The target is an inositol monophosphatase family protein from Synechococcus sp. UW140.

Target sequence: MAIQTDQQLLEIAQAAANAGALALKKHWGKLEQVRCKGRPGDLVTEADLAAEAAVLEVLQQHTPEIGVLAEEAGRQGPGGALQWCVDPLDGTTNYAHGFPLFACSVGLLKNGQPHLGAIEAPALQQSYWGGIGLGA

Starting minibinder sequence: QEEKLSSREIAFPIFIAPFFKFDPDNFDDVNFRIGKYRVSIPGSDFLKLAKLLAEDADGNFDEAAKLIDELLKDGDMTVTRIN

Here is the predicted structure of the unmutated complex.
Amino acid sequence: MAIQTDQQLLEIAQAAANAGALALKKHWGKLEQVRCKGRPGDLVTEADLAAEAAVLEVLQQHTPEIGVLAEEAGRQGPGGALQWCVDPLDGTTNYAHGFPLFACSVGLLKNGQPHLGAIEAPALQQSYWGGIGLGA
Amino acid sequence: QEEKLSSREIAFPIFIAPFFKFDPDNFDDVNFRIGKYRVSIPGSDFLKLAKLLAEDADGNFDEAAKLIDELLKDGDMTVTRIN
């Protein structure tokens, strides 16, 4: 079956958020190691872009027919009823200052309304996900 | 094969969720992971717990823990092991 279910789309959102979160965690380790040497803003921007690229790669691989609105890259891909919304780094100030309260967020809008989503907070090892009509 | 999570262990991820702008009140179910366990709860109950935890001035989580116990007993909140 070529039509993806809401459960399959949720799993894709979780995979995409996880990919972004892993990039955030990798760069966060680098930021922590070199914080006193340079301006953390450059490293935060690099982390944000790396997380965005990781998220977009997963979404393109699994749902090329669904458009994406990403904070840095803007709107990409085809229009339609479904649209991914990506916030690759939520909590930029916390990230820059070494506080673990940051996350990668991937949501799906259906006809402009929140439909499902996933959030990964890698420094805290926390994951959140859910949506409309996914419970039994 | 221990299936037990304490109510305080369940409360912490709910306590920190508002910092991530997680807004699940439209969701039928919200899920979160604690180690090898998945916790599932209606979005409205998740937000109620998050509000109680945010208003807990001394951080002991007693009021939220009592509500978590009730939700587990009623079946509104479920904890399952992730294989």

Every structure here is a prediction, and every change in binding is a computer model's judgment of those structures, not a measurement.

Q: The starting design is the first reference. What happens with P13->L and A17->M, both in the binder's first helix?

A: Predicted affinity is much lower. In the reference, both residues rest against target Y128, and P13 also meets target Q126 and hydrogen-bonds to Y128 through its backbone. The mutant cannot be placed reliably, so crowding by the longer side chains is only an inference.

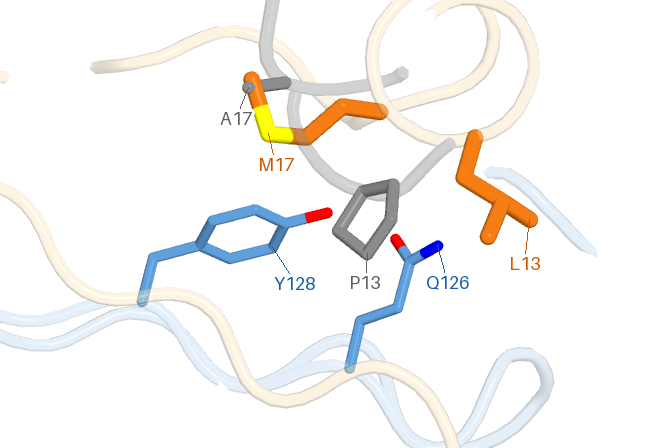
P13->L and A17->M beside target Q126 and Y128, with old side chains gray, new ones orange and target residues blue. Dashes in these pictures mark polar contacts in a single prediction; the text counts only contacts that most of the models share.

Q: What about P13->A, paired with I34->T in the binder's first strand?

A: Predicted affinity is essentially unchanged, and the reference stays. A13 keeps the backbone hydrogen bond to target Y128 but loses proline's packing. T34 gains a hydrogen bond to target Q126, where isoleucine had no lasting contact. Gains and losses may cancel.

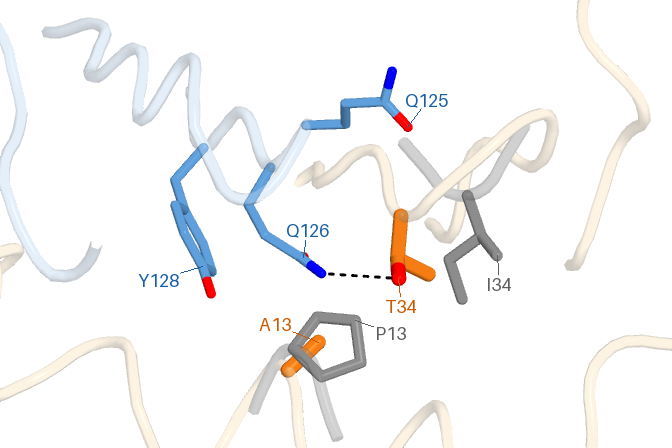
P13->A and I34->T with target Q125, Q126 and Y128.

Q: How does the binder fare with A17->K and F20->Y in its first helix?

A: It is inferior by the score. F20 normally occupies a hydrophobic pocket formed by target L101, F102, A103, A121, L124 and Y128, with binder A17 alongside on Y128. Burying a hydroxyl or a charge here could be costly, though no dependable complex emerges to show it.

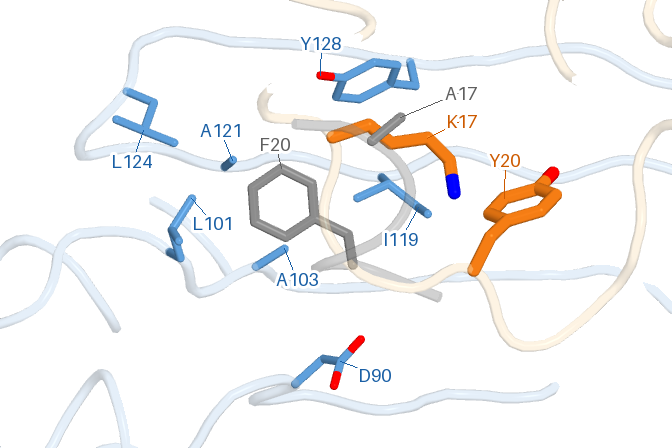
A17->K and F20->Y overlaid on the reference pose, near target L101, A103, L124 and Y128.

Q: Suppose helix substitution F20->I is combined with loop substitution D28->F?

A: By the model, this mutant is less likely to bind. I20 stays in the pocket but no longer reaches target A121 or L124. F28 lies against target I132, but the hydrogen bonds from D28 to the backbone of target G131 and G133 disappear. Either loss could matter.

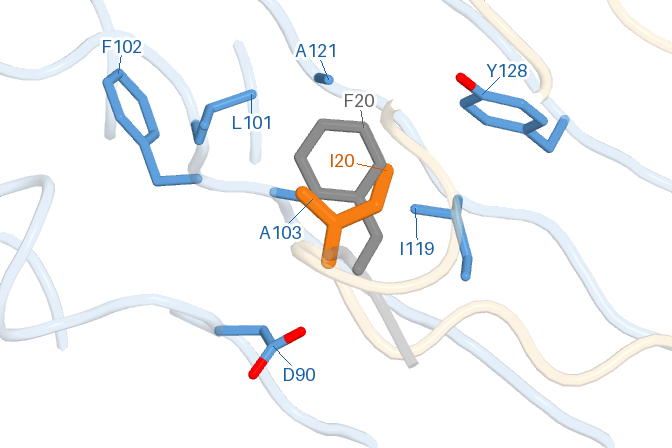
F20->I among target L101, F102, A103, A121 and Y128.

Q: What follows from F20->Y together with F27->L in the binder's loop?

A: Predicted affinity is far lower, and the binding geometry is unresolved. The reference lays F27 across target L116, G130 and G131. Glycines leave the backbone exposed, which probably suits a flat ring better than branched leucine, but the new hydroxyl at position 20 may share the blame.

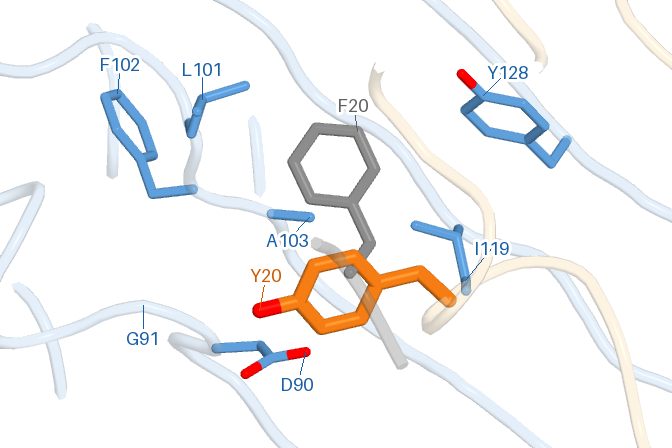
F20->Y superimposed on the reference pose, with target D90, L101, F102 and Y128.

Q: And if F27->L comes with I16->H in the first helix?

A: The mutant is far inferior by the score. The model finds no convincing way to seat it. Since I16 only grazes target L101, L124, Q126 and Y128, suspicion falls on losing the F27 ring, although polar histidine could also be unwelcome beside those leucines.

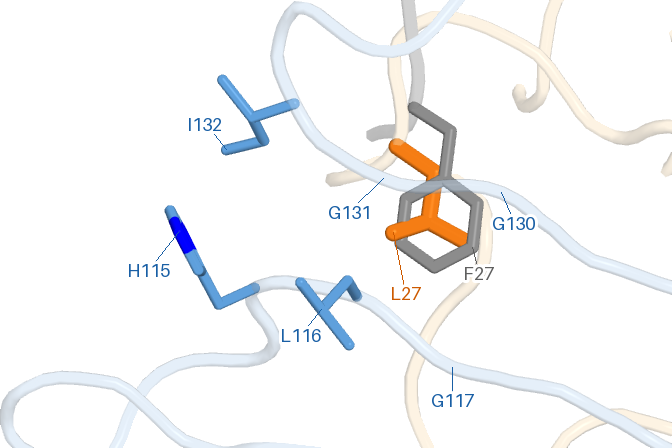
F27->L near target L116, G130, G131 and I132.

Q: How do P13->F in the helix and F27->I in the loop compare with the reference?

A: They make binding much less likely, by the model. A large ring replaces compact proline beside target Q126 and Y128, while the ring over target G130 and G131 is removed. With no trustworthy arrangement for the mutant, the new contacts are unknown.

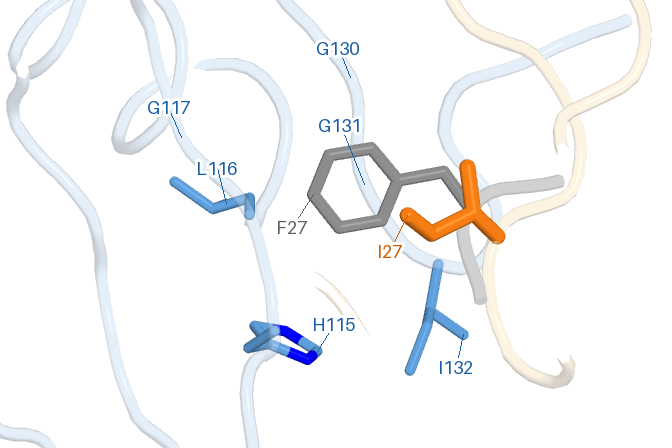
F27->I beside target L116, G117, G130 and G131.

Q: What do D28->T in the loop and F32->P in the first strand do?

A: The result is far inferior by the score, and its placement is uncertain. In the reference, D28 hydrogen-bonds to target G131 and G133, and F32 leans on target Y128. Proline removes that aromatic ring and lacks a backbone NH, so it may distort the strand that pairs with the target.

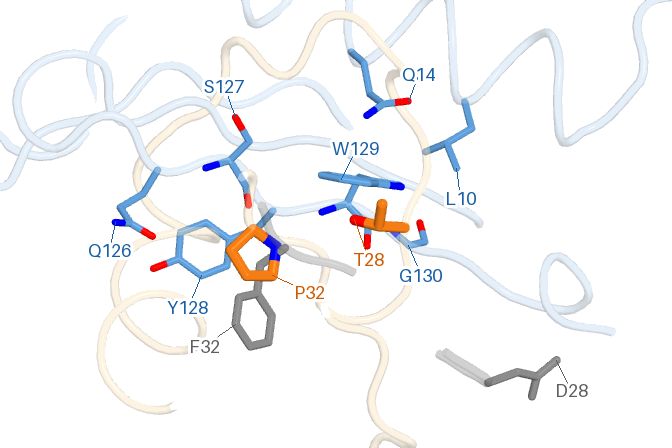
D28->T and F32->P overlaid on the reference pose, near target S127, Y128, W129 and G130.

Q: What is the result of pairing loop substitution F27->I with helix substitution I16->V?

A: Predicted affinity is again much lower, with no settled position on the target. Valine merely trims a methyl group from a peripheral residue. The likelier cause is isoleucine failing to replace the broad face of F27 against target L116, G130 and G131.

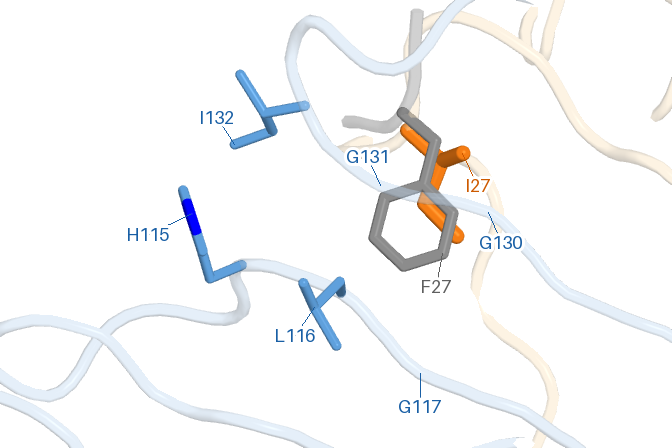
F27->I near target L116, G130 and G131.

Q: How does the model treat F27->H with R38->E in the second strand?

A: It finds binding much less likely and offers no reliable complex. Histidine keeps a ring at position 27, but a smaller, more polar one than the reference lays over target G130 and G131. Glutamate reverses the charge of an arginine that lay against target W129, and aromatic faces generally prefer cations. Both changes are suspect.

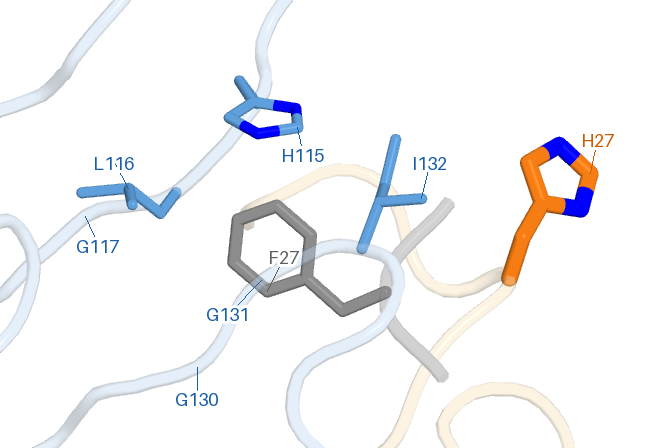
F27->H laid onto the reference pose, with target L116, G130 and G131.

Q: What if helix and loop take F20->L and F27->K?

A: Predicted affinity is far lower. Leucine may underfill the pocket beside target Y128, and lysine brings a charge to the patch around target L116. These are inferences from the reference, since the mutant has no well-defined fit.

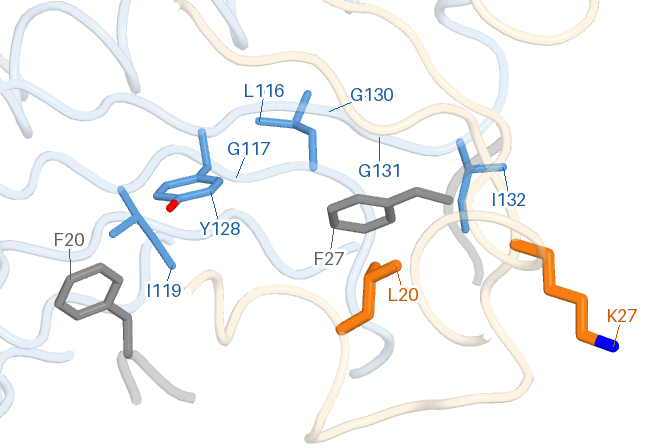
F20->L and F27->K on the reference pose, near target L116, I119, Y128 and G130.

Q: Where do F19->R in the first helix and N31->I in the first strand lead?

A: To a mutant that is inferior by the score. R19 settles against target L101, which F19 only brushed. I31 keeps the backbone pairing with target W129 and reaches target G135, but loses asparagine's additional hydrogen bond to W129. The salt bridge from binder K21 to target D90 also goes, so added packing may not repay the lost polar contacts.

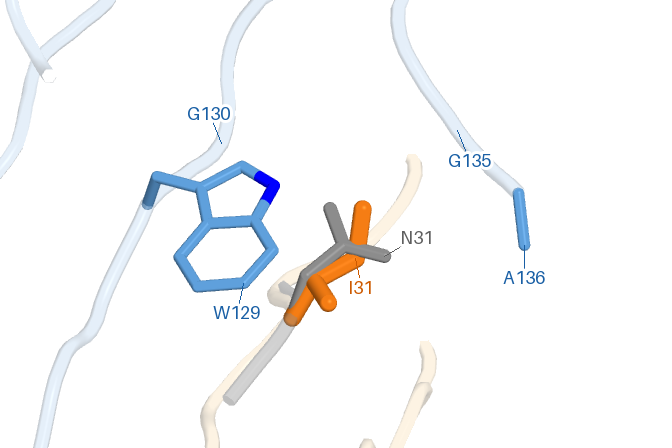
N31->I with target W129, G130, G135 and A136.

Q: At the same positions, what about F19->Q and N31->G?

A: Predicted affinity is much higher, and this mutant becomes the reference. Q19 only skims target D90, and G31 retains just the backbone pairing with target W129. Binder F22, F27 and D29 gain packing against target W129, I132 and G135 respectively, while binder D28 loses its backbone bond to target G131. Removing the side chain at 31 may let its neighbors settle closer, but neither substitution is tested alone.

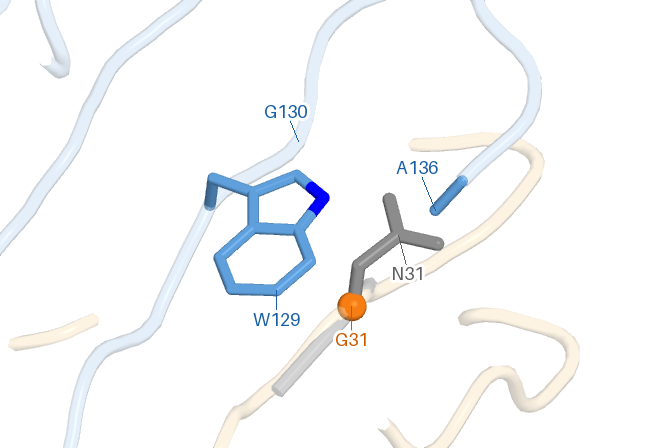
N31->G beside target W129, G130 and A136.

Q: With Q19 and G31 carried forward, how do first-strand substitutions D29->N and G31->F fare?

A: Binding is less likely, by the model. N29 hydrogen-bonds to the backbone of target L134 and G135 instead of A136, and F31 adds packing against target W129 and G135. However, binder F27 leaves target I132, and binder G35 loses its backbone bond to target Q125. Bulk at 31 may shift the strand.

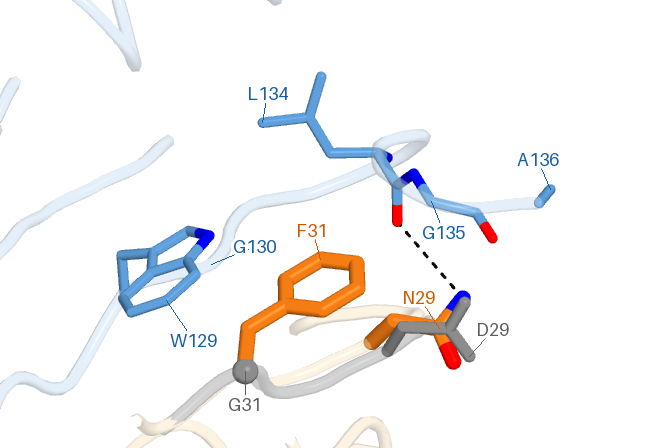
D29->N and G31->F near target W129, L134, G135 and A136.

Q: What comes of F32->H in the first strand and S40->M in the second?

A: Much lower predicted affinity, with no clear docking position. In the reference, F32 rests on target Y128, whereas S40 hardly reaches target A136. A more polar ring at 32 is a plausible cause, though methionine's bulk cannot be excluded.

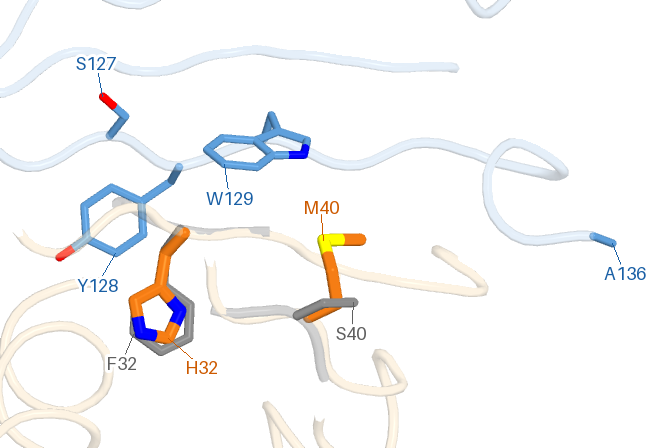
F32->H and S40->M with target S127, Y128, W129 and A136.

Q: How does the helix substitution P13->W perform alongside strand substitution F32->L?

A: The pair is far inferior by the score. W13 keeps the backbone hydrogen bond to target Y128, but its packing moves from Y128 to target L124. L32 still touches Y128, without an aromatic ring. A poorer fit around that tyrosine is possible, but these modest contact changes do not fully explain so large a drop.

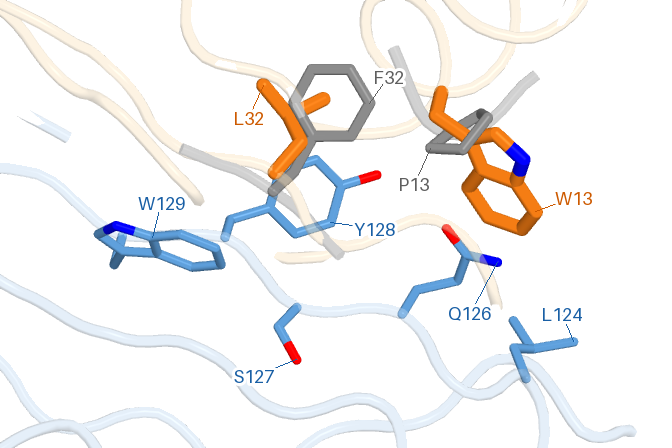
P13->W and F32->L around target L124, Q126 and Y128.

Q: What happens when the second strand takes R38->M and S40->G?

A: Predicted affinity is lower. M38 still lies against target W129, but without arginine's positive charge, and G40 gives up a faint contact with target A136. Binder D29 shifts from target A136 to new backbone partners, and binder F27 loses target I132. A missing cation-aromatic attraction or a floppier strand could be responsible.

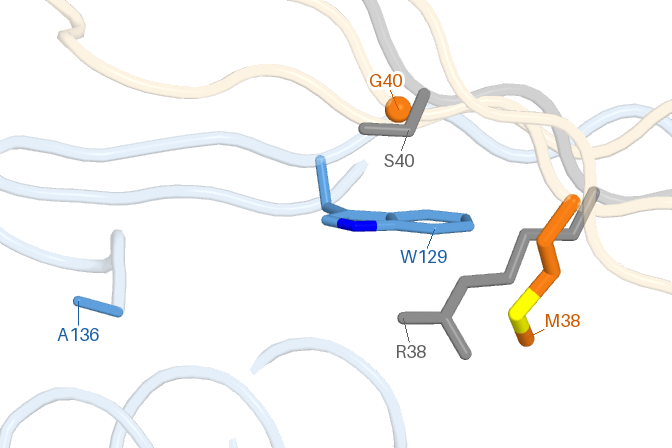
R38->M and S40->G beside target W129 and A136.

Q: What is the effect of combining D29->N and I34->T in the first strand?

A: The mutant is superior by the score and becomes the reference. N29 stays against target G135 and hydrogen-bonds to the backbone of target L134 rather than A136. Unlike charged aspartate, its amide can donate to a carbonyl. T34, like isoleucine before it, makes only glancing contact near target Q125. The earlier neutral mutant containing I34->T hints that N29 matters more, without isolating it.

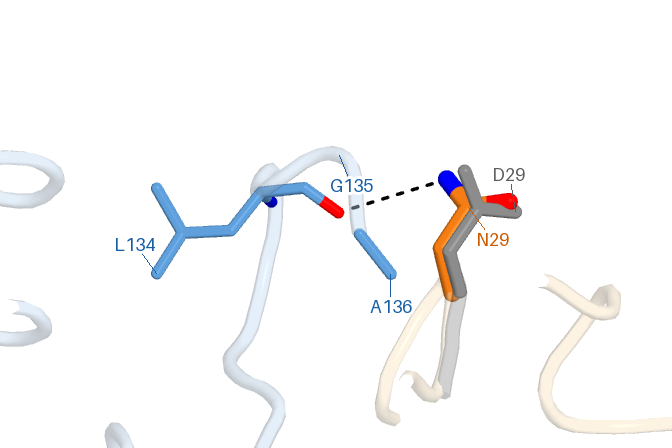
D29->N with target L134, G135 and A136.

Q: Keeping N29 and T34, what do R33->K in the first strand and G35->K in the following loop do?

A: By the model, they make binding less likely. K33 preserves the backbone pairing with target S127 and the contact with target W129. K35 loses glycine's backbone bond to target Q125, perhaps because lysine cannot easily adopt the same turn. A new contact between binder F46 and target Y128 apparently does not compensate.

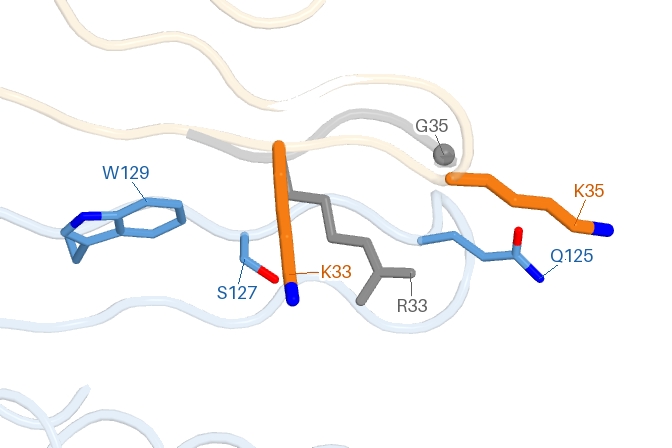
R33->K and G35->K near target Q125, S127 and W129.

The best design overall carries F19->Q, D29->N, N31->G and I34->T. Its predicted affinity is much higher than the starting design's, and its interface is modelled with confidence.

Final sequence: QEEKLSSREIAFPIFIAPQFKFDPDNFDNVGFRTGKYRVSIPGSDFLKLAKLLAEDADGNFDEAAKLIDELLKDGDMTVTRIN

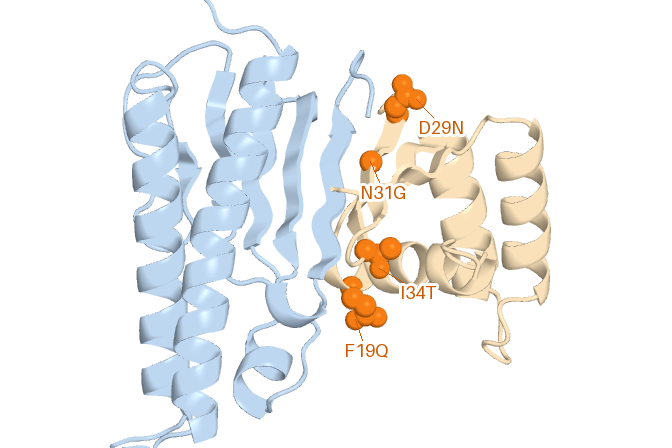
The final complex, with the target pale blue, the binder pale orange and side chains that differ from the start as orange spheres.

The predictions favor a binder that pairs its backbone with the target's strand and anchors it with aromatic rings. Binder G31, R33 and G35 bond to the backbones of target W129, S127 and Q125. Phenylalanine is favored at 20 for the hydrophobic pocket, at 27 over target G130 and G131, and at 32 against target Y128, which binder F22 and compact P13 and A17 also surround. At the edges, binder D28 and N29 hydrogen-bond to the target's loop, K21 pairs with target D90, and binder R33 and R38 lie against target W129.

Because substitutions come in pairs, individual preferences remain inferences. The predictions argue against replacing the binder's phenylalanines at 20, 27 and 32, adding bulk at 13, 17, 31 or 35, and removing D28 or the positive charge at 38.